Q: How can an antibody grip a site where acidic and basic side chains lie among exposed nonpolar patches?

A: It has to cover those patches while giving any buried charge a partner. The target here is an antibiotic biosynthesis monooxygenase from the Terrabacteria group. All structures and effects come from prediction, with no binding measured.

Q: The target sequence is: MMVLARIRQGDEEQFEAAYAEVTAKVAGTPGHIRDELLRPTADDDRYILLSEWENTAAFLAWEDAPIHKQTTTPLRPYWAGAVERNIHEVAYSLKEI

The starting antibody Fv is: VH: EVQLVESGGGLVQPGGSLRLSCAASGFTSDLYKYHWVRQAPGKGLEWLGEIWVNNSVTDYADSVKGRFTISADTSKNTAYLQMNSLRAEDTAVYYCARTEYSYGSGRRSYWGQGTLVTVSS VL: DIQMTQSPSSLSASVGDRVTITCRASQDIFSLLAWYQQKPGKAPKLLIYSTNYLQSGVPSRFSGSGSGTDFTLTISSLQPEDFATYYCQQKDDSPRTFGQGTKVEIK

The two are predicted to dock like this:
Amino acid sequence: MMVLARIRQGDEEQFEAAYAEVTAKVAGTPGHIRDELLRPTADDDRYILLSEWENTAAFLAWEDAPIHKQTTTPLRPYWAGAVERNIHEVAYSLKEI
Amino acid sequence: EVQLVESGGGLVQPGGSLRLSCAASGFTSDLYKYHWVRQAPGKGLEWLGEIWVNNSVTDYADSVKGRFTISADTSKNTAYLQMNSLRAEDTAVYYCARTEYSYGSGRRSYWGQGTLVTVSS
Amino acid sequence: DIQMTQSPSSLSASVGDRVTITCRASQDIFSLLAWYQQKPGKAPKLLIYSTNYLQSGVPSRFSGSGSGTDFTLTISSLQPEDFATYYCQQKDDSPRTFGQGTKVEIK
């Protein structure tokens, strides 16, 4: 699961703190593995919110639940415009075998 | 073959109660929810609420909160909608829907054919 | 509650036409929007979830797009079996509100 979003100028530190609180609430959800927040480092000015799940179904179940809105609401004031949401499956992981 | 069958609809007087059943068959997922949606004659769809069967978490629309209760019995593979304090505006076809989450299929939603509830004196 | 407004309320089109239906949310719903088809006397059928993910078994002539508050369902080449009423539903917040519906009639 990947979300690409621009953050309001000047709010980057507050956004990162809010993200840390949100990920703490997601931790322990059935099927959740880990979350990572990637800062832009090049011409693309979007943050990337990576969320790794055991499978797509586990993520979609969490996304469909009422807890999803409650958990992610603190991040929404920070969006600067449209947010892109993408789901990918892991085709290869170095930890296998 | 997956199937959802609603039952228990009928004619009831205002202030009355009715329990709808939604019998599920042919489903294999361990992670799923039921939701209830109604449609008044000639009108659009209205979401009423849902239950996540694995942890019994429920949620309701404000229009029915406190009057309607959603439950499920996993041993019977059946969801229920208990409707109390019925009003004329509750007259509708009531649909049961089930959303399943599985590794191979991802996310799939299924609907029953509905059962009519008429609230009239 | 999040209000969902569909446009148009109804339309008439010929077989083979490209049909576009829009849905507007009263607040940002991210991408958490579903589209349903309902034929007269039948239960609704899920076509698309999360804006643009086709439910299994749905023909590829159906597609969805949008984000935030503005969303579109497109039927690239209308077929006779596509005569129906179409509903959007937001799945971001409770209650999971539907749009008022768009009736598609075939000329």

How are the residues named?

A: Numbering is sequential along each chain. Antibody residues are marked heavy or light, and unmarked ones belong to the target.

Q: The first design combines heavy L31M, heavy Y103G and light S94W. Originally, heavy L31 rests on A61, heavy Y103 meets N55, and light S94 has no steady partner. What happens?

A: The combination is predicted to stabilize the complex and becomes the current lead. Light W94, in CDR-L3, covers D64, A65 and P66, while both heavy positions only graze the target. The broad indole plausibly helps, though no substitution is isolated.

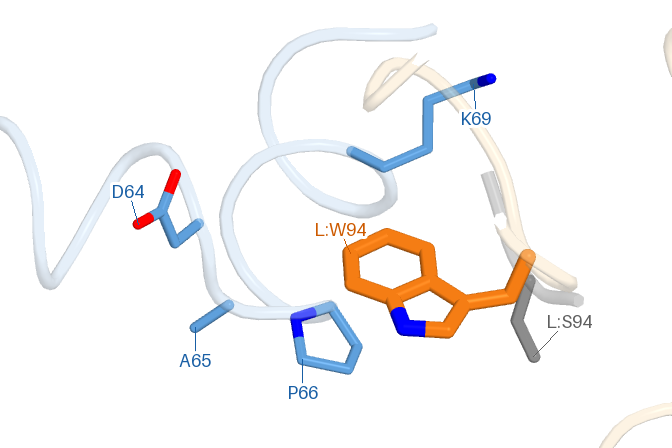
Light S94W near D64, A65, P66 and K69, with the old side chain gray, the new one orange and the target blue. These views use one predicted model apiece and draw its polar contacts as dashes; the discussion ignores those that don't recur across predictions.

Q: Heavy R107 touches L60 and forms a salt bridge with D64, and framework residue light Y49 also touches L60. What about heavy R107K with light Y49G?

A: Predicted stability is essentially unchanged, so the lead stays. Lysine keeps the salt bridge, while glycine loses L60, suggesting that this tyrosine is dispensable.

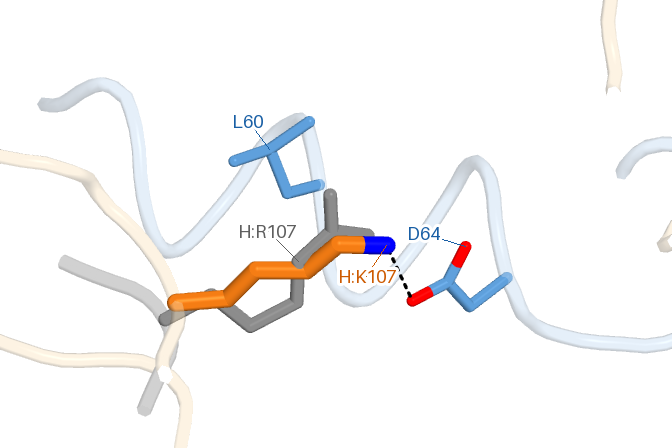
Heavy R107K beside L60 and D64.

Q: Next come heavy M31F, heavy R107Q and light D92E. Heavy M31 grazes A61, heavy R107 pairs with D64, and light D92 pairs with K69 and R76.

A: These are predicted to destabilize the complex greatly, leaving no reliable pose. Removing one charge and extending another may upset the salt bridges, but the causes cannot be separated.

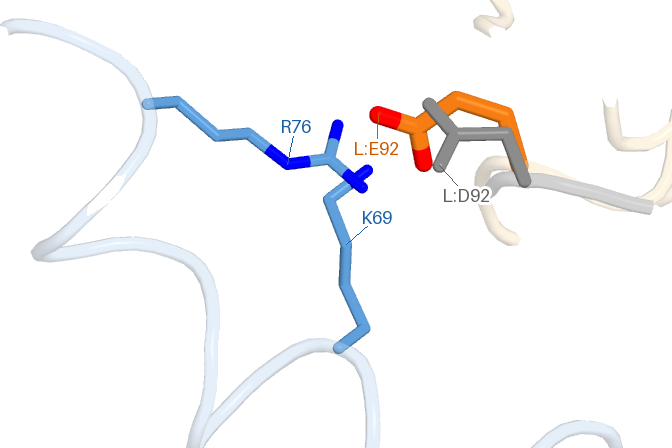
Light D92E near K69 and R76, overlaid on the lead's pose.

Q: Heavy Y101, in CDR-H3, lies against L60, A61 and D64 and hydrogen-bonds to D64. What does heavy Y101N do?

A: This alone is predicted to destabilize the complex severely, and its placement becomes uncertain. Asparagine can hydrogen-bond but probably lacks the reach and surface to cover this helix.

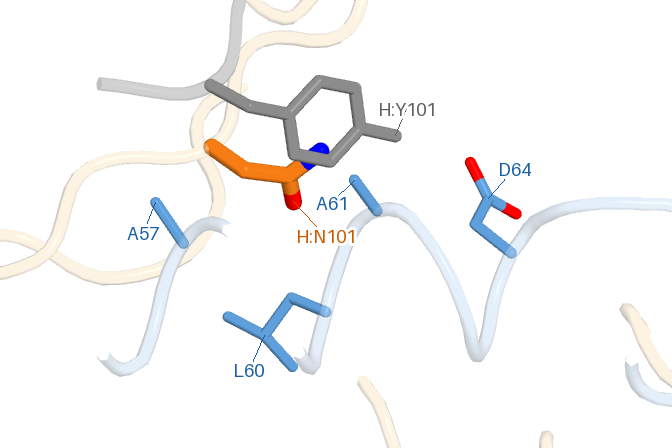
Heavy Y101N by A57, L60, A61 and D64.

Q: And light F30Y, Y53I and D92N? In the lead, light F30 contacts R76 and W79, light Y53 touches I87 and hydrogen-bonds to its backbone, and light D92 pairs with K69 and R76.

A: The set is predicted to destabilize the complex, with no dependable pose. Neutralizing the aspartate between two basic residues is one possible cause.

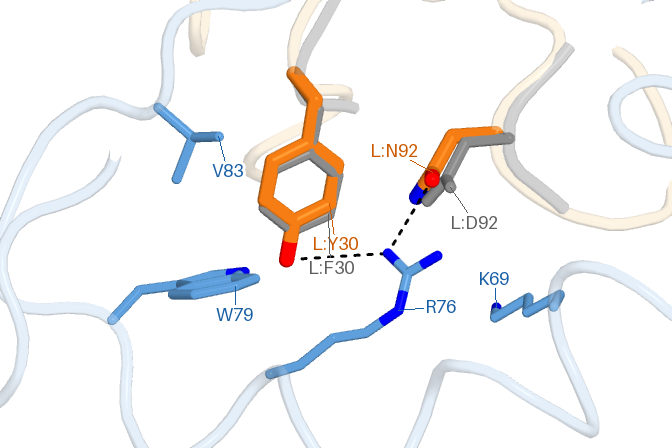
Light F30Y and D92N near K69, R76, W79 and V83.

Q: What about heavy Y101H, heavy S102K and light R96W? Heavy Y101 covers the helix around D64, heavy S102 brushes A57, and light R96 hydrogen-bonds to the D64 backbone.

A: Strong destabilization is predicted, and the pose is unresolved. Losing the tyrosine may suffice, though the other substitutions could contribute.

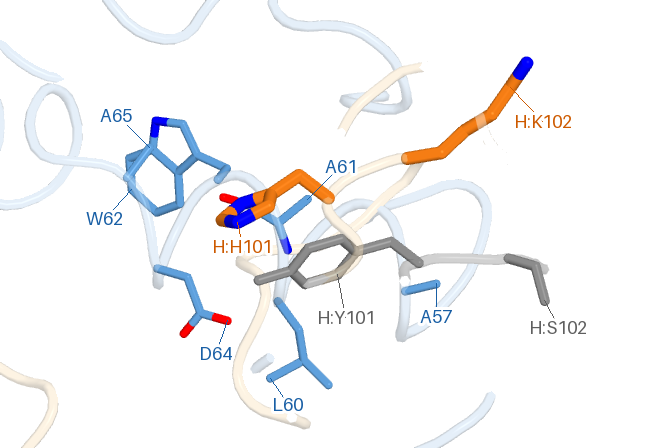
Heavy Y101H and S102K near A57, L60, A61 and D64, overlaid on the lead's pose.

Q: Heavy V57, in CDR-H2, has no steady contact. How does heavy V57F fare?

A: It leaves predicted stability about level and is not kept. The ring reaches P66, but light W94 loses D64, so the changes may cancel.

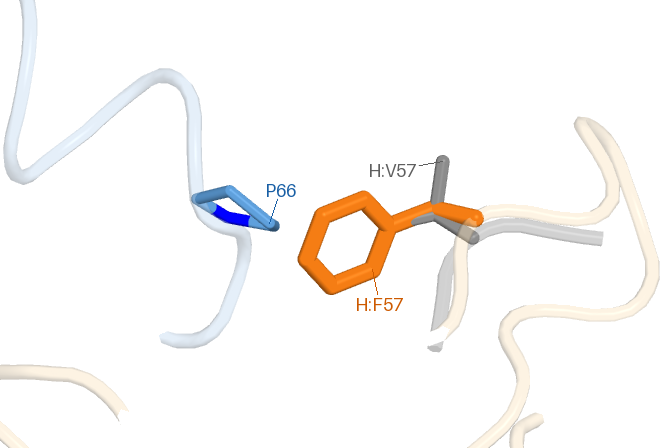
Heavy V57F beside P66.

Q: Consider heavy D59Q, G103P and R107H. Heavy D59 skims P66, heavy G103 skims N55 and A57, and heavy R107 touches L60 and pairs with D64.

A: The prediction barely moves, and the lead stands. Glutamine contacts P66 and proline N55. Histidine loses the salt bridge, but heavy K33 and light R96 now pair with D64, perhaps compensating.

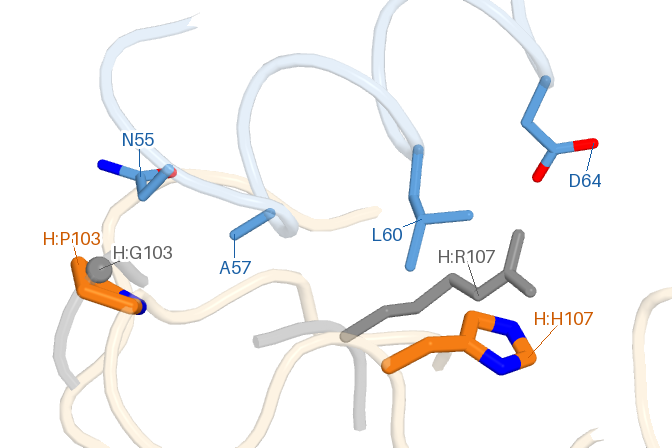
Heavy R107H and G103P near N55, A57, L60 and D64.

Q: What does light F30Y do alone, where phenylalanine lies against R76 and W79?

A: It is predicted to be roughly neutral and is not adopted. Tyrosine keeps both contacts, so its hydroxyl apparently adds little.

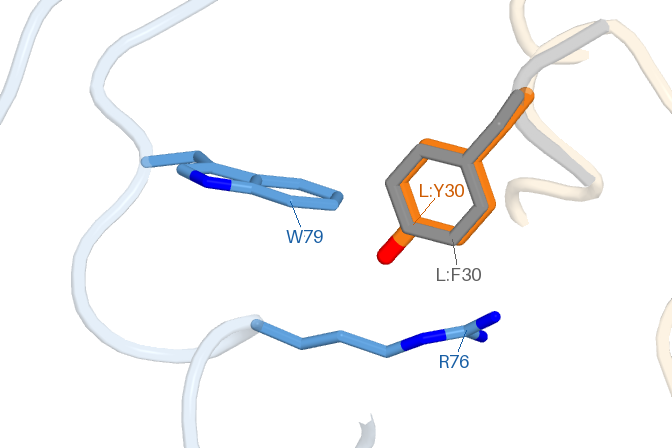
Light F30Y against R76 and W79.

Q: Now take heavy E50R with light S31Y and Y49R. Heavy E50 is just in reach of D64, light S31 grazes R85, and light Y49 rests on L60.

A: A large destabilization is predicted, without a trustworthy pose. Two new arginines might crowd the interface, but there are no contacts to confirm that.

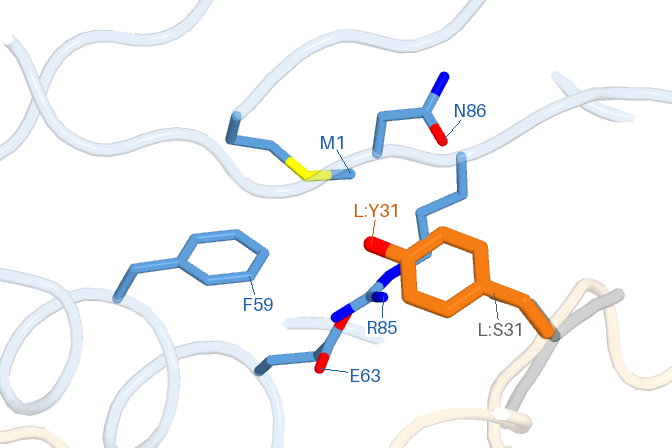
Light S31Y near E63, R85 and N86, overlaid on the lead's pose.

Q: What if light F30Y comes with light L32Y? In CDR-L1, the phenylalanine contacts R76 and W79, and the leucine touches E63.

A: This pair is predicted to stabilize the complex and becomes the current lead. Light Y30 also reaches V83, and light Y32 adds a hydrogen bond to E63. Since light F30Y alone is neutral, the gain probably involves light Y32, whose hydroxyl suits a carboxylate.

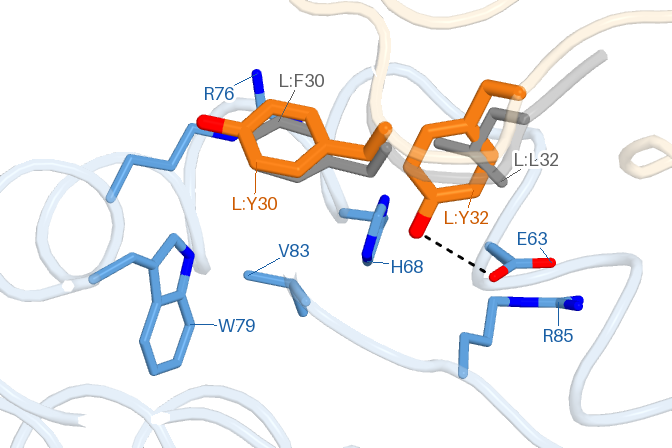
Light F30Y and L32Y near E63, R76, W79 and V83.

Q: Heavy S102 only brushes A57. What comes of heavy S102D?

A: It is predicted to stabilize the complex and is carried forward. Aspartate still only brushes A57, so the contacts do not explain the gain.

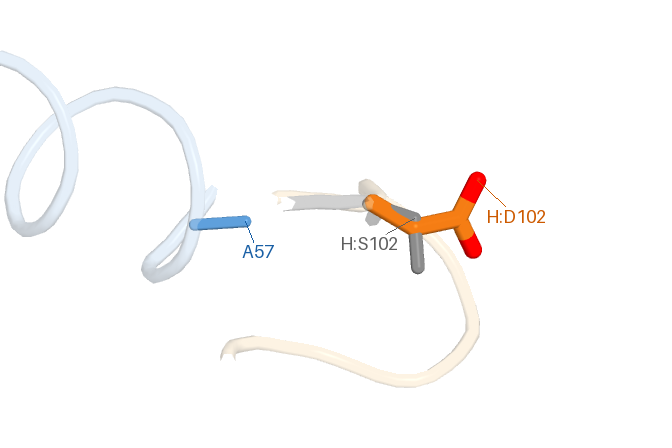
Heavy S102D beside A57.

Q: How about heavy M31L with light Y53R? Heavy M31 grazes A61, and light Y53 touches I87 and hydrogen-bonds to its backbone.

A: Together they are predicted to destabilize the complex. Leucine sits against A61 and arginine against I87, but the backbone bond disappears, as does light Y49's contact with L60. Those losses may matter in this setting.

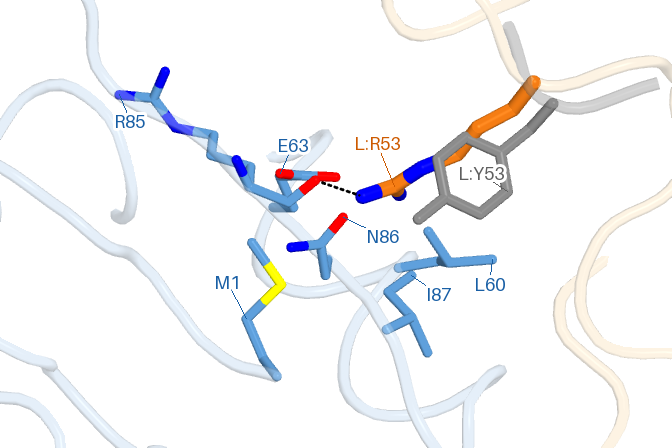
Light Y53R near L60, R85 and I87.

Q: Another design has heavy Y101H with light S50R and Y53H. Heavy Y101 spans A57, L60, A61 and D64, light S50 skims E63 and R85, and light Y53 bonds to I87.

A: The model predicts heavy destabilization and cannot place the antibody confidently. Replacing the CDR-H3 tyrosine is again a suspect, though not isolated.

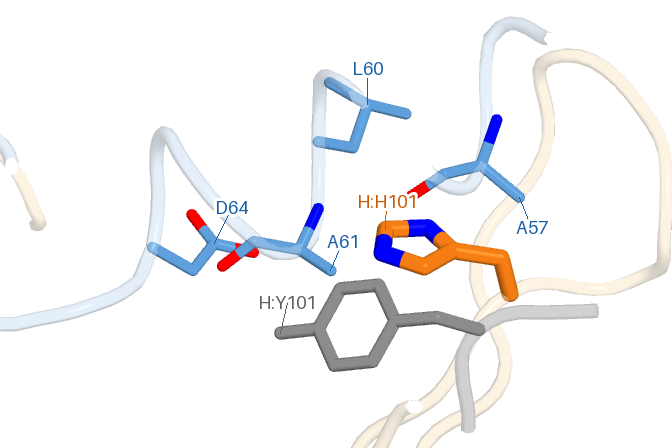
Heavy Y101H by A57, L60, A61 and D64.

Q: And heavy Y101D alone, replacing the ring that covers that helix and bonds to D64?

A: It is predicted to destabilize the complex sharply, with no reliable pose. Like asparagine, aspartate probably covers too little, and it may also repel D64.

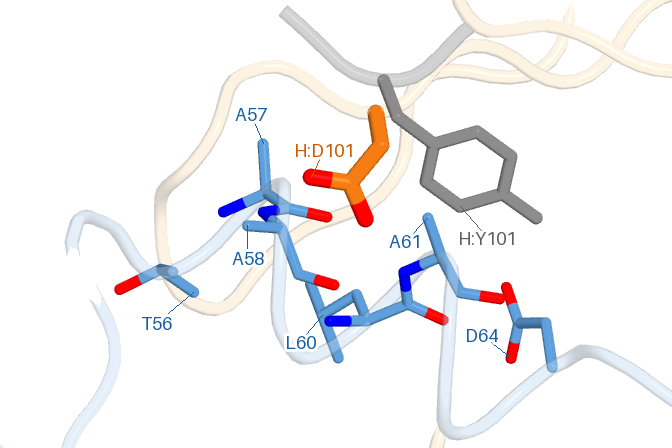
Heavy Y101D near L60, A61 and D64, overlaid on the lead's pose.

Q: Light Y30 lies against R76 and W79. What follows from light Y30D?

A: Substantial destabilization is predicted. Aspartate keeps R76 and gains a salt bridge with R85, but loses W79, while light Y32 and light Y53 switch hydrogen-bond partners. An ion pair apparently cannot replace the aromatic packing.

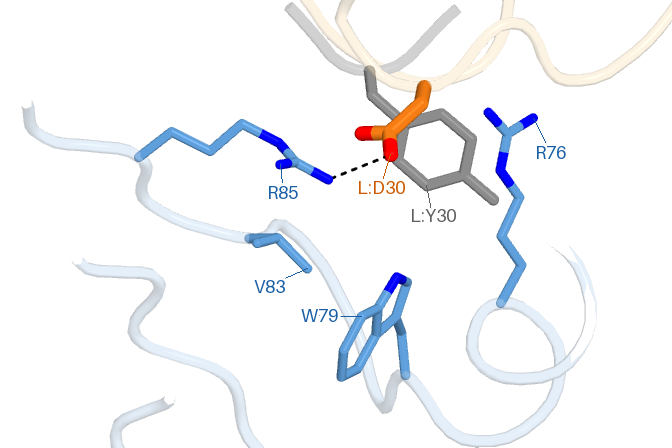
Light Y30D among R76, W79, V83 and R85.

Q: What about light Y32G, Y49V and Y53Q, whose tyrosines contact E63, L60 and I87 respectively?

A: They are predicted to destabilize the complex greatly. Glycine and valine make no steady contact, and glutamine only grazes R85. Heavy R107 pairs with E63 but nears the like-charged R85. Losing three rings probably strips away too much surface.

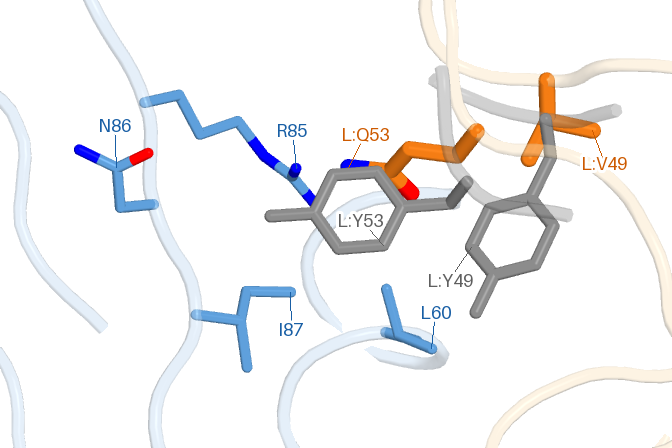
Light Y53Q and Y49V near L60, R85 and I87.

Q: And light S31F, Y49D and Y53R? Light S31 grazes R85, light Y49 touches L60, and light Y53 bonds to I87.

A: This design is predicted to stabilize the complex and becomes the current lead. Light F31 covers V83 and R85, and light S50 gains a hydrogen bond to R85. These gains may outweigh the costs: light D49 has no steady contact, light R53 sits near the like-charged R85, and light Y32 loses its hydrogen bond. No substitution can be credited alone.

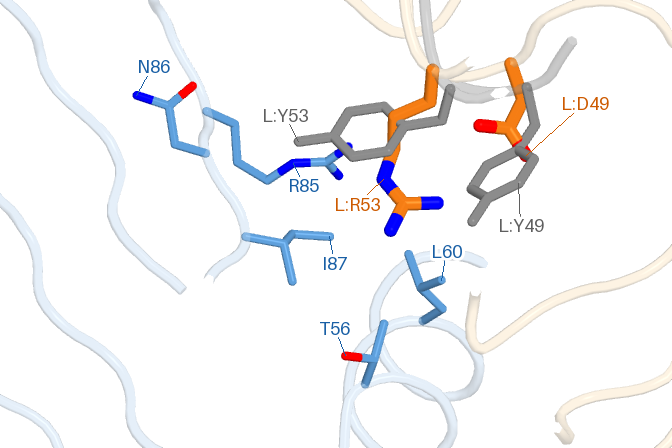
Light Y53R and Y49D near L60, R85 and I87.

Q: Which design is best overall?

A: That last one, with a confidently modelled interface and far greater predicted stability than the start. It carries heavy L31M, S102D and Y103G, and light F30Y, S31F, L32Y, Y49D, Y53R and S94W.

Its sequence is: VH: EVQLVESGGGLVQPGGSLRLSCAASGFTSDMYKYHWVRQAPGKGLEWLGEIWVNNSVTDYADSVKGRFTISADTSKNTAYLQMNSLRAEDTAVYYCARTEYDGGSGRRSYWGQGTLVTVSS VL: DIQMTQSPSSLSASVGDRVTITCRASQDIYFYLAWYQQKPGKAPKLLIDSTNRLQSGVPSRFSGSGSGTDFTLTISSLQPEDFATYYCQQKDDWPRTFGQGTKVEIK

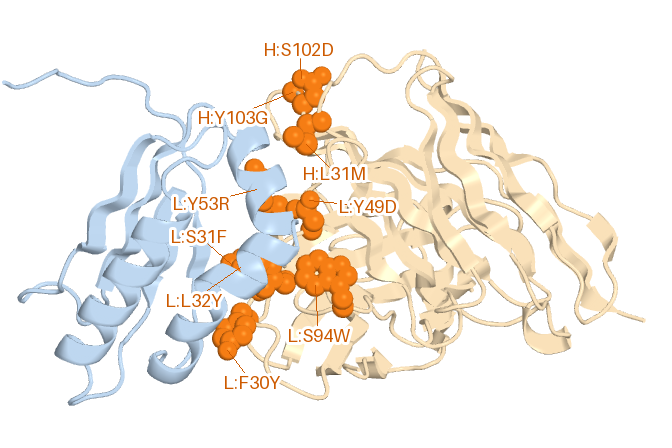
The final complex, with the target pale blue, the binder pale orange and side chains that differ from the start as orange spheres.

Q: What does this target want from a binder?

A: The predictions favor aromatic cover with well-placed charges. Heavy Y101 lies over L60, A61 and D64, with heavy W52 alongside and light W94 over A65 and P66. In CDR-L1, the favored arrangement has a ring at light 30 against R76 and W79, phenylalanine at light 31 over V83 and R85, and tyrosine at light 32 against E63.

Among charges, the predictions favor a positive partner for D64, such as arginine or lysine at heavy 107, and aspartates at light 92 and 93 facing K69, the former also reaching R76. Aspartate at heavy 102 is favored for unclear reasons. They argue against small polar replacements at heavy 101, aspartate at light 30, and removing the tyrosines at light 32, 49 and 53 all at once.